# Editing a nanobody against a bacterial ferredoxin

The target was a ferredoxin from Pseudomonadota, possibly just one domain of the protein. The modelled site spanned strands, helices and loops, combining an aromatic-rich surface with several glutamates.

Target sequence: MYIILTSKSDEYDARPDNGISPVETYAYYFYGKKKADFTIAEVAADGSRVSIVECGDNGQTNSVPIKFFEKFATVEEARQELKQLVTFGTIDTRLEKVAATTS

Starting nanobody: EVQLLESGGGEVQPGGSLRLSCAASGFLFRSKNMSWYRQAPGKQREWVSEIDFLGNALYAESVKGRFTISRDNAKNTLYLQMSSLRAEDTAVYYCAKRTGGSTDPSDFHWGQGTLVTVKP

Here is the predicted structure of the unmutated complex.
Amino acid sequence: MYIILTSKSDEYDARPDNGISPVETYAYYFYGKKKADFTIAEVAADGSRVSIVECGDNGQTNSVPIKFFEKFATVEEARQELKQLVTFGTIDTRLEKVAATTS
Amino acid sequence: EVQLLESGGGEVQPGGSLRLSCAASGFLFRSKNMSWYRQAPGKQREWVSEIDFLGNALYAESVKGRFTISRDNAKNTLYLQMSSLRAEDTAVYYCAKRTGGSTDPSDFHWGQGTLVTVKP
Repeated sequence: MYIILTSKSDEYDARPDNGISPVETYAYYFYGKKKADFTIAEVAADGSRVSIVECGDNGQTNSVPIKFFEKFATVEEARQELKQLVTFGTIDTRLEKVAATTS
Repeated sequence: EVQLLESGGGEVQPGGSLRLSCAASGFLFRSKNMSWYRQAPGKQREWVSEIDFLGNALYAESVKGRFTISRDNAKNTLYLQMSSLRAEDTAVYYCAKRTGGSTDPSDFHWGQGTLVTVKP
């Protein structure tokens, strides 16, 4: 099963635990400015959690169980959700697939 | 479990104002686009407004300039501020969330609705 992790620029970062494996990451641009990252990730177990790390002065971290994430049977279904999420009237938006990061 | 609960409906005179609320739970509200629909007696449910996860708004032509959609992600709440209300705005108002990438309204999550009555 697959989920979508959303990190919104300058607001929060979604960080999966070890039971969640990133598959694809997209940068979301709104009128040429990056506003979010979307990561399609594979979930191995229902007990997994995602940490939502707030940016700025608050600095809070909230652990969110996987049951709050909409689940997709395939990567393609998750891609279709992303396309619909960012298709909003005639607004200038773009998804750009991000190359894998090496350490 | 996804739950949506509308409130704030009531009776109002023509030209009046109301603010509807939709309390959301069971999903990551802050990352989802949200919509308002309405259904007048004897009519099909019609789209009223939508707000994306960034806060950008779209409106049906019939309500543009009179209704304002907004969201409070800290409170998991969607709002619809209605102004300059008319008799034709009388309807049950619903908030909605899409499911699994579906564009079919029969697959959306719907609240129970809140009745708005604009007295003649």

Nothing was measured in a lab: both the structures and the effect of each edit were computed. Numbering runs sequentially along each chain and does not follow an antibody scheme.

In the starting model, CDR2 lay against target Y28, F30, F38 and F88. CDR1 reached target T6, Y12 and F69, while CDR3 met target E70, E81 and Q84. Each mutant was made from the running best, initially this nanobody.

## 1. L58T

For the L58T mutant, predicted affinity declined. In CDR2, L58 had rested against target F88 and G89, and threonine gave no reliable bound model. A shorter, more polar side chain probably covered that aromatic ring poorly.

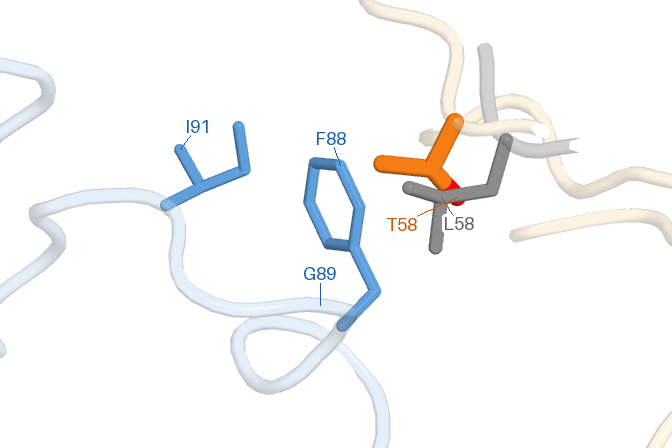
L58T is shown near target F88, G89 and I91, with the old side chain gray, the new one orange and target residues blue. Each close-up shows one of several predicted models, with close polar atoms joined by dashes; the description keeps to bonds found in a majority of the models.

## 2. D52W/L58I

Where D52W/L58I was made, computed affinity slipped. Both original CDR2 residues had contacted target F88, and the mutant could not be placed with confidence. Tryptophan's bulk or isoleucine's branching near the backbone may have spoiled that fit, but their effects could not be separated.

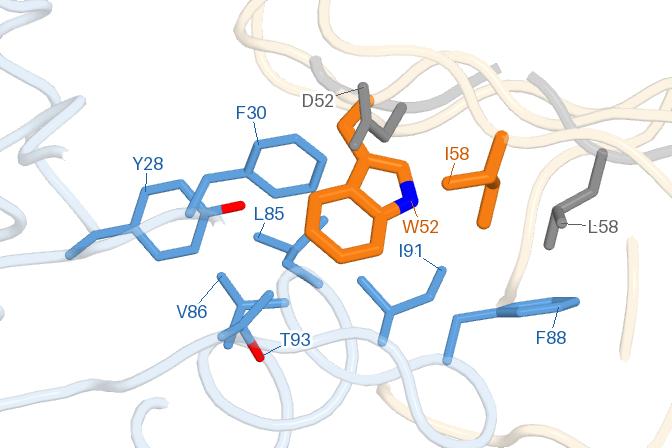
D52W/L58I is shown with target residues including Y28, F30, L85 and F88.

## 3. D52G/L54T

Introduced into CDR2, D52G/L54T severely compromised predicted affinity. Binder D52 had leaned on target F88, while L54 had nestled among target K8, Y28, F30 and K35. No dependable complex emerged. Both edits removed packing surface, and glycine may also have loosened the loop.

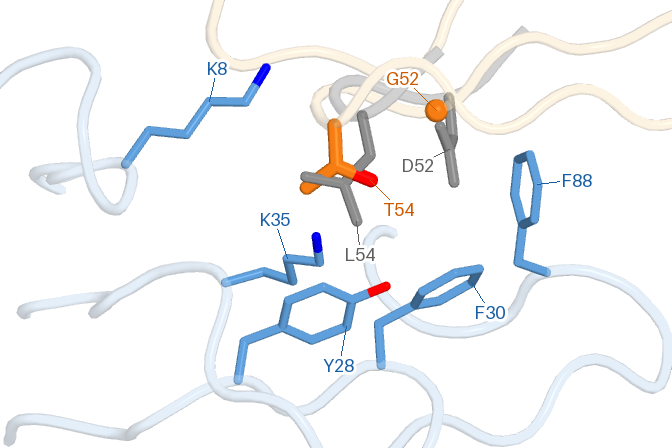
D52G/L54T is shown with target K8, Y28, F30, K35 and F88.

## 4. I51V/G100P

In the I51V/G100P mutant, the modelled interaction was strengthened, and both edits were carried forward. CDR2 position 51 only grazed target F88, before and after. In CDR3, G100's backbone hydrogen bond to target E70 gave way to proline packing against target E70, F72 and E81.

The gain came although target E81 lost its salt bridge with binder K32 and its hydrogen bond with the backbone of binder G101. Proline's added surface and rigidity offer a plausible explanation, but neither edit was tested alone.

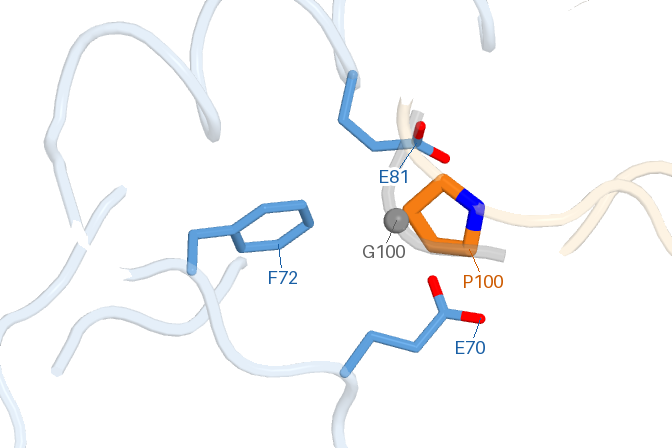
G100P is shown with target E70, F72 and E81.

## 5. N33L

Relative to the running best, N33L sharply reduced predicted binding. The CDR1 asparagine had hydrogen-bonded to the backbone of target L85, and the mutant's placement was uncertain. Leucine is similar in size but its side chain cannot make that bond, suggesting that the polar amide mattered.

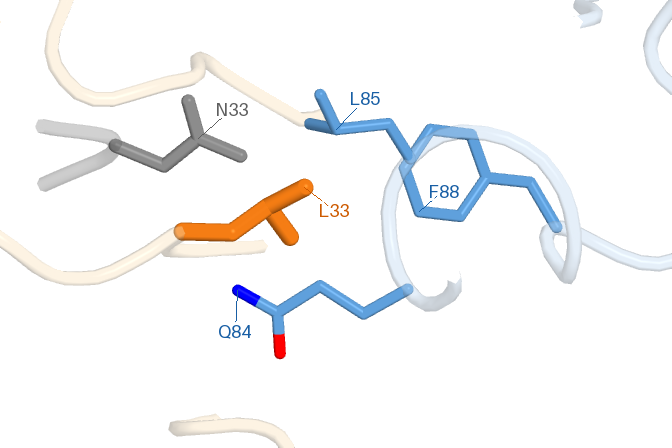
N33L is shown with target Q84, L85 and F88.

## 6. L54E

For L54E, computed affinity fell steeply. Binder L54 had packed against target K8, Y28, F30 and K35, with a backbone hydrogen bond to K8. Those lysines might seem inviting for glutamate, yet no convincing complex formed. The position probably needed a nonpolar group against the aromatic rings and the lysines' hydrocarbon stems.

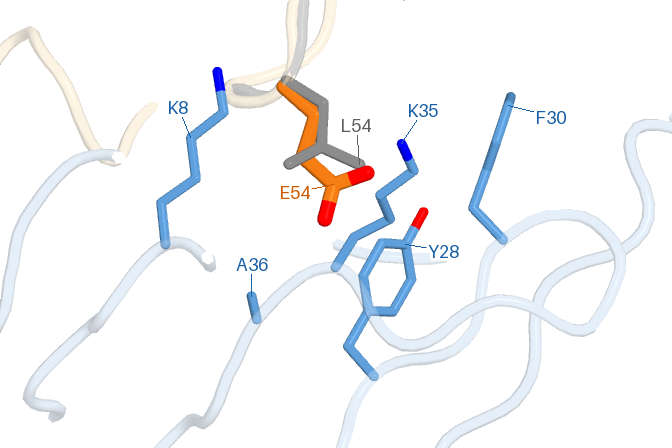
L54E, laid onto the earlier design's pose, is shown with target K8, Y28, F30, K35 and A36.

## 7. T103Y

With T103Y, expected affinity dropped a long way. In the running best, this CDR3 threonine only brushed target Q84, and the mutant had no trustworthy bound arrangement. So light a contact did not explain so large a loss.

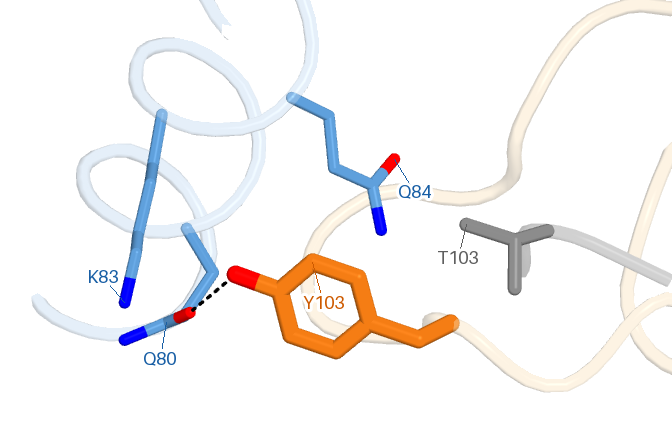
T103Y is shown with target Q80, K83 and Q84.

## 8. F53A

Introducing F53A left predicted affinity badly compromised. The CDR2 phenylalanine had reached target T6, Y28, A36, F38 and L85, bridging strand and helix residues. With alanine, the binding geometry was unresolved. Removing the ring likely left this largely hydrophobic patch unfilled.

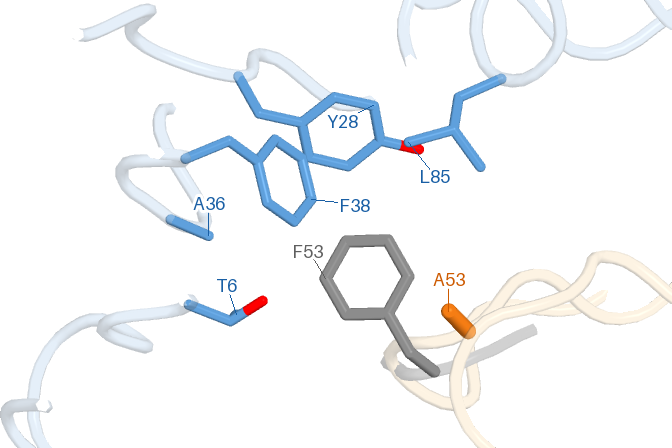
F53A is shown with target T6, Y28, A36, F38 and L85.

## 9. L54W

In the L54W mutant, the computed interaction was greatly weakened. Tryptophan still touched target K8 and K35, but lost leucine's packing on target Y28 and F30 and the backbone hydrogen bond to K8. A new contact between binder N56 and target I91 did not compensate. Taken with L54E, this suggested that the position needed leucine's shape as well as its hydrophobicity.

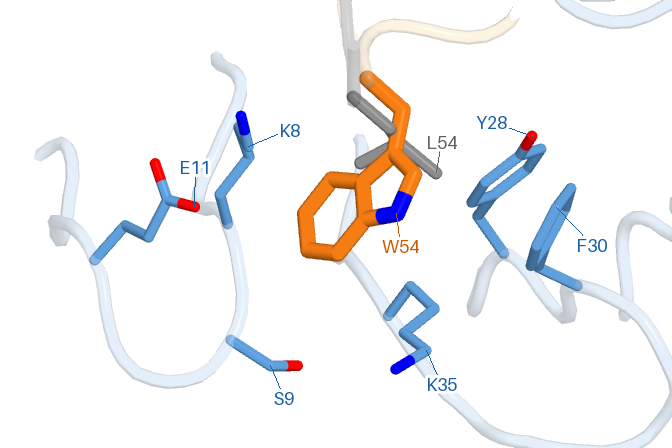
L54W is shown with target residues including K8, Y28, F30 and K35.

## 10. L58V

Compared with the running best, L58V reduced predicted binding. Leucine had reached target F88 and I91, whereas valine kept only F88. Farther away, binder R98 lost its salt bridge to target E81 and its packing on Q84. Like threonine, valine is short and beta-branched, so reach and shape probably mattered beyond polarity alone.

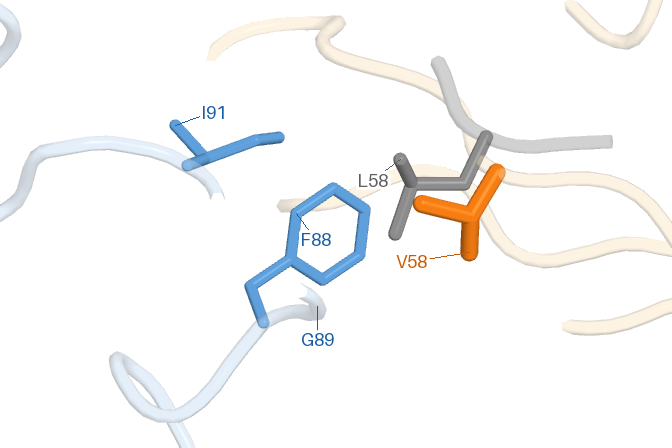
L58V is shown with target F88, G89 and I91.

## 11. R30H

For R30H, modelled affinity held about steady, and the edit was not kept. In CDR1, arginine had lain against target Y12 and formed a salt bridge with target E54. Histidine gave up the bridge but kept the Y12 packing and added a hydrogen bond to it.

Elsewhere, binder L28 gained contact with target F68, binder F53 gained a backbone hydrogen bond to target K8, and binder K32 lost its salt bridge to target E70. These changes may have roughly cancelled.

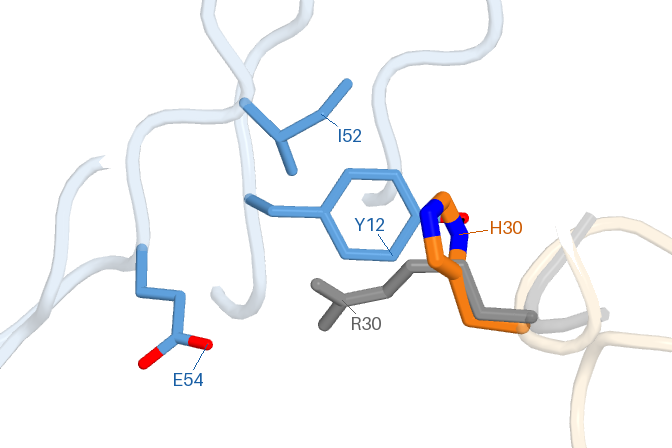
R30H is shown with target Y12, I52 and E54.

## 12. D52R/F53M

Where D52R/F53M was made, predicted affinity plunged, leaving no reliable complex to inspect. Binder D52 had adjoined target F88, and F53 had covered the patch around target Y28, F38 and L85. The charge reversal, the swap of a flat ring for a flexible chain, or both could have been responsible.

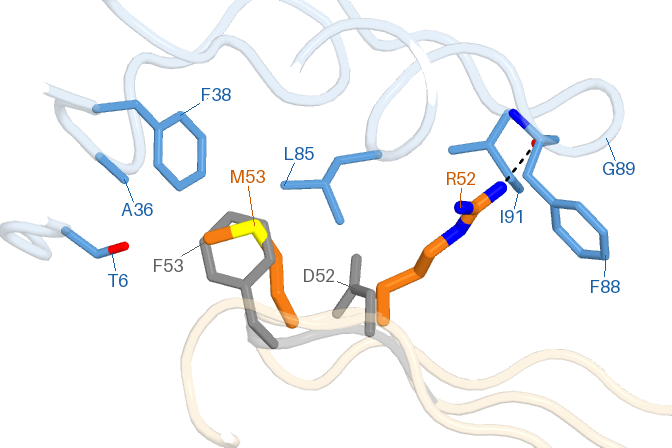
D52R/F53M is shown with target residues including A36, F38, L85 and F88.

## 13. L54W/A57G

Introduced together, L54W/A57G gave a much lower computed affinity and no clear docking position. Binder L54 had fitted against target K8, Y28, F30 and K35, while A57 had only skimmed target F88. Tryptophan alone had already been very costly, and a more flexible CDR2 backbone evidently offered no rescue.

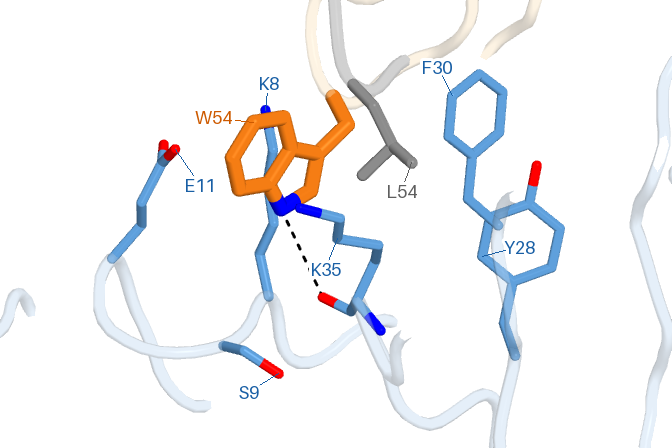
L54W is shown with target K8, S9, E11, Y28, F30 and K35.

## 14. F53V/L58F

In the F53V/L58F mutant, the predicted interaction was far weaker, and its contacts could not be assigned. Valine removed the ring that had met target Y28, F38 and L85, while phenylalanine added bulk where leucine had met target F88 and I91. Either could have hurt, even though both positions stayed hydrophobic.

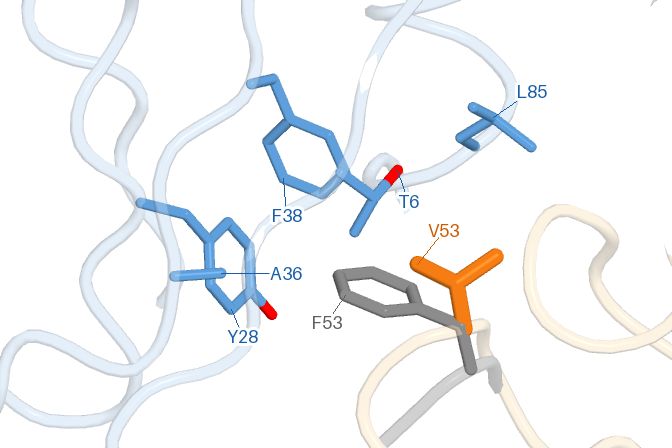
F53V is shown with target T6, Y28, A36, F38 and L85.

## 15. S102R

Relative to the running best, S102R improved predicted binding and was carried forward. The CDR3 serine had made no consistent target contact, and arginine only just reached target Q84. Extra positive charge may have suited the acidic surface near CDR3, but direct contacts did not explain the gain.

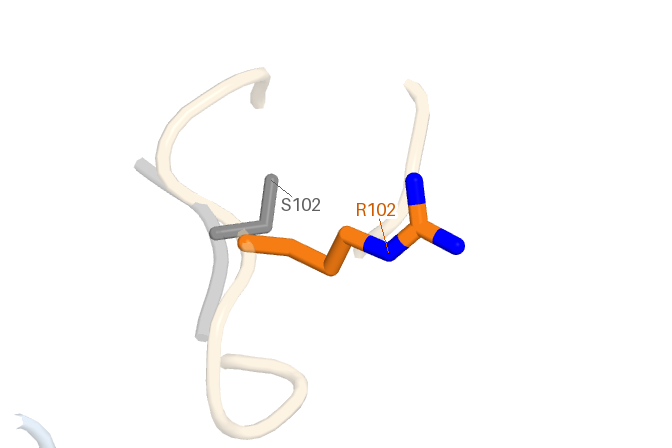
S102R is shown with no target residue close enough to be drawn.

## 16. F27L

For F27L, expected affinity was essentially unchanged, so F27 stayed. Either side chain at this CDR1 position made only glancing contact with target F68, which may be why the ring was dispensable. Binder R30 gained a salt bridge to target E11 without a clear net benefit.

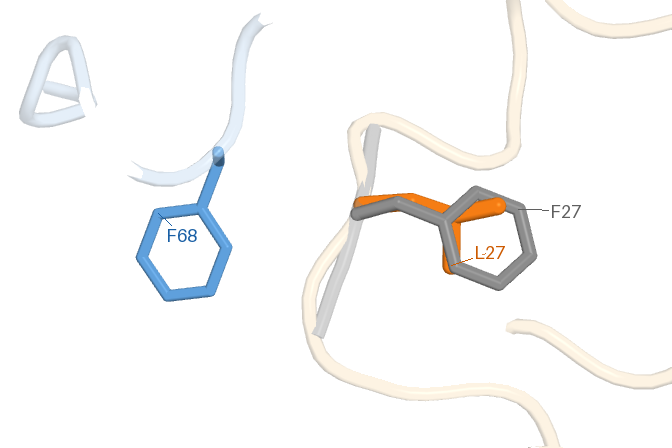
F27L is shown with target F68.

## 17. S31T

With S31T, computed affinity climbed, and the edit was kept. Both serine and threonine sat against target T6, but the mutant added contacts from binder L28 to target F68 and from binder L58 to target G89. Threonine retains the hydroxyl and adds a methyl group, which may have settled CDR1 and subtly reseated the nanobody.

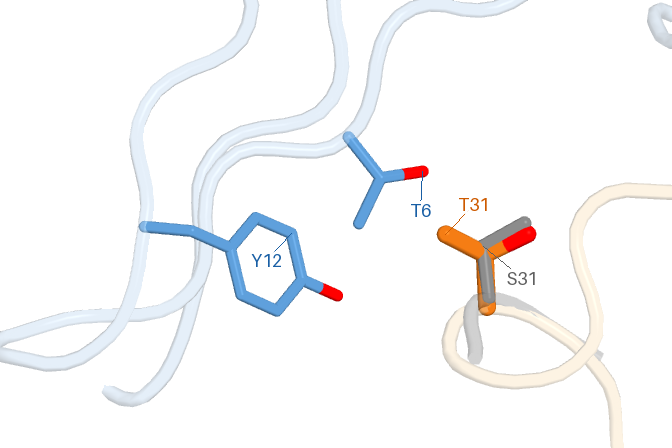
S31T is shown with target T6 and Y12.

## The best design and what this target wants

The overall best carried S31T/I51V/G100P/S102R. Its predicted binding was far better than the starting nanobody's, with moderate confidence in the modelled interface.

Final sequence: EVQLLESGGGEVQPGGSLRLSCAASGFLFRTKNMSWYRQAPGKQREWVSEVDFLGNALYAESVKGRFTISRDNAKNTLYLQMSSLRAEDTAVYYCAKRTPGRTDPSDFHWGQGTLVTVKP

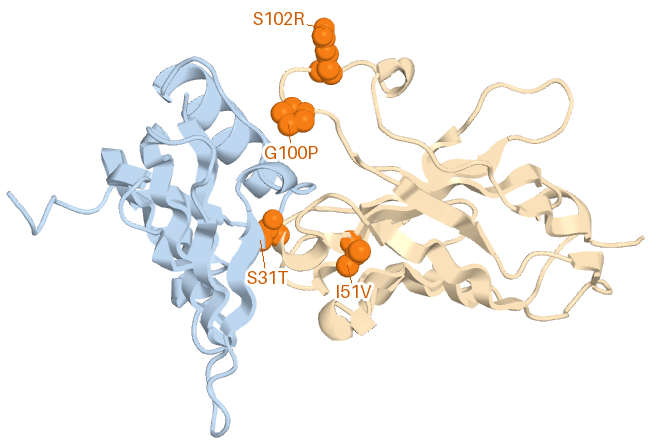
The final complex is shown with the target pale blue, the binder pale orange and side chains that differ from the start as orange spheres.

The predictions favored a closely fitted hydrophobic CDR2: phenylalanine at 53 against target Y28, A36, F38 and L85, leucine at 54 among target K8, Y28, F30 and K35, and leucine at 58 on target F88. Binder D52 also met F88, but was only changed alongside other residues, so its own importance remained open.

In CDR1, they favored asparagine at 33 for the backbone of target L85 and threonine at 31 beside target T6, while tolerating leucine at 27 and histidine at 30. Along the acidic edge, binder K32 and K97 paired with target E70, and binder R98 with target E81. Arginine at 102 was favored too, as was proline at 100 when introduced with valine at 51.

The models argued against shrinking binder F53, putting charge or a bulky ring at 54, shortening L58, replacing the amide at 33 with leucine, or placing tyrosine at 103.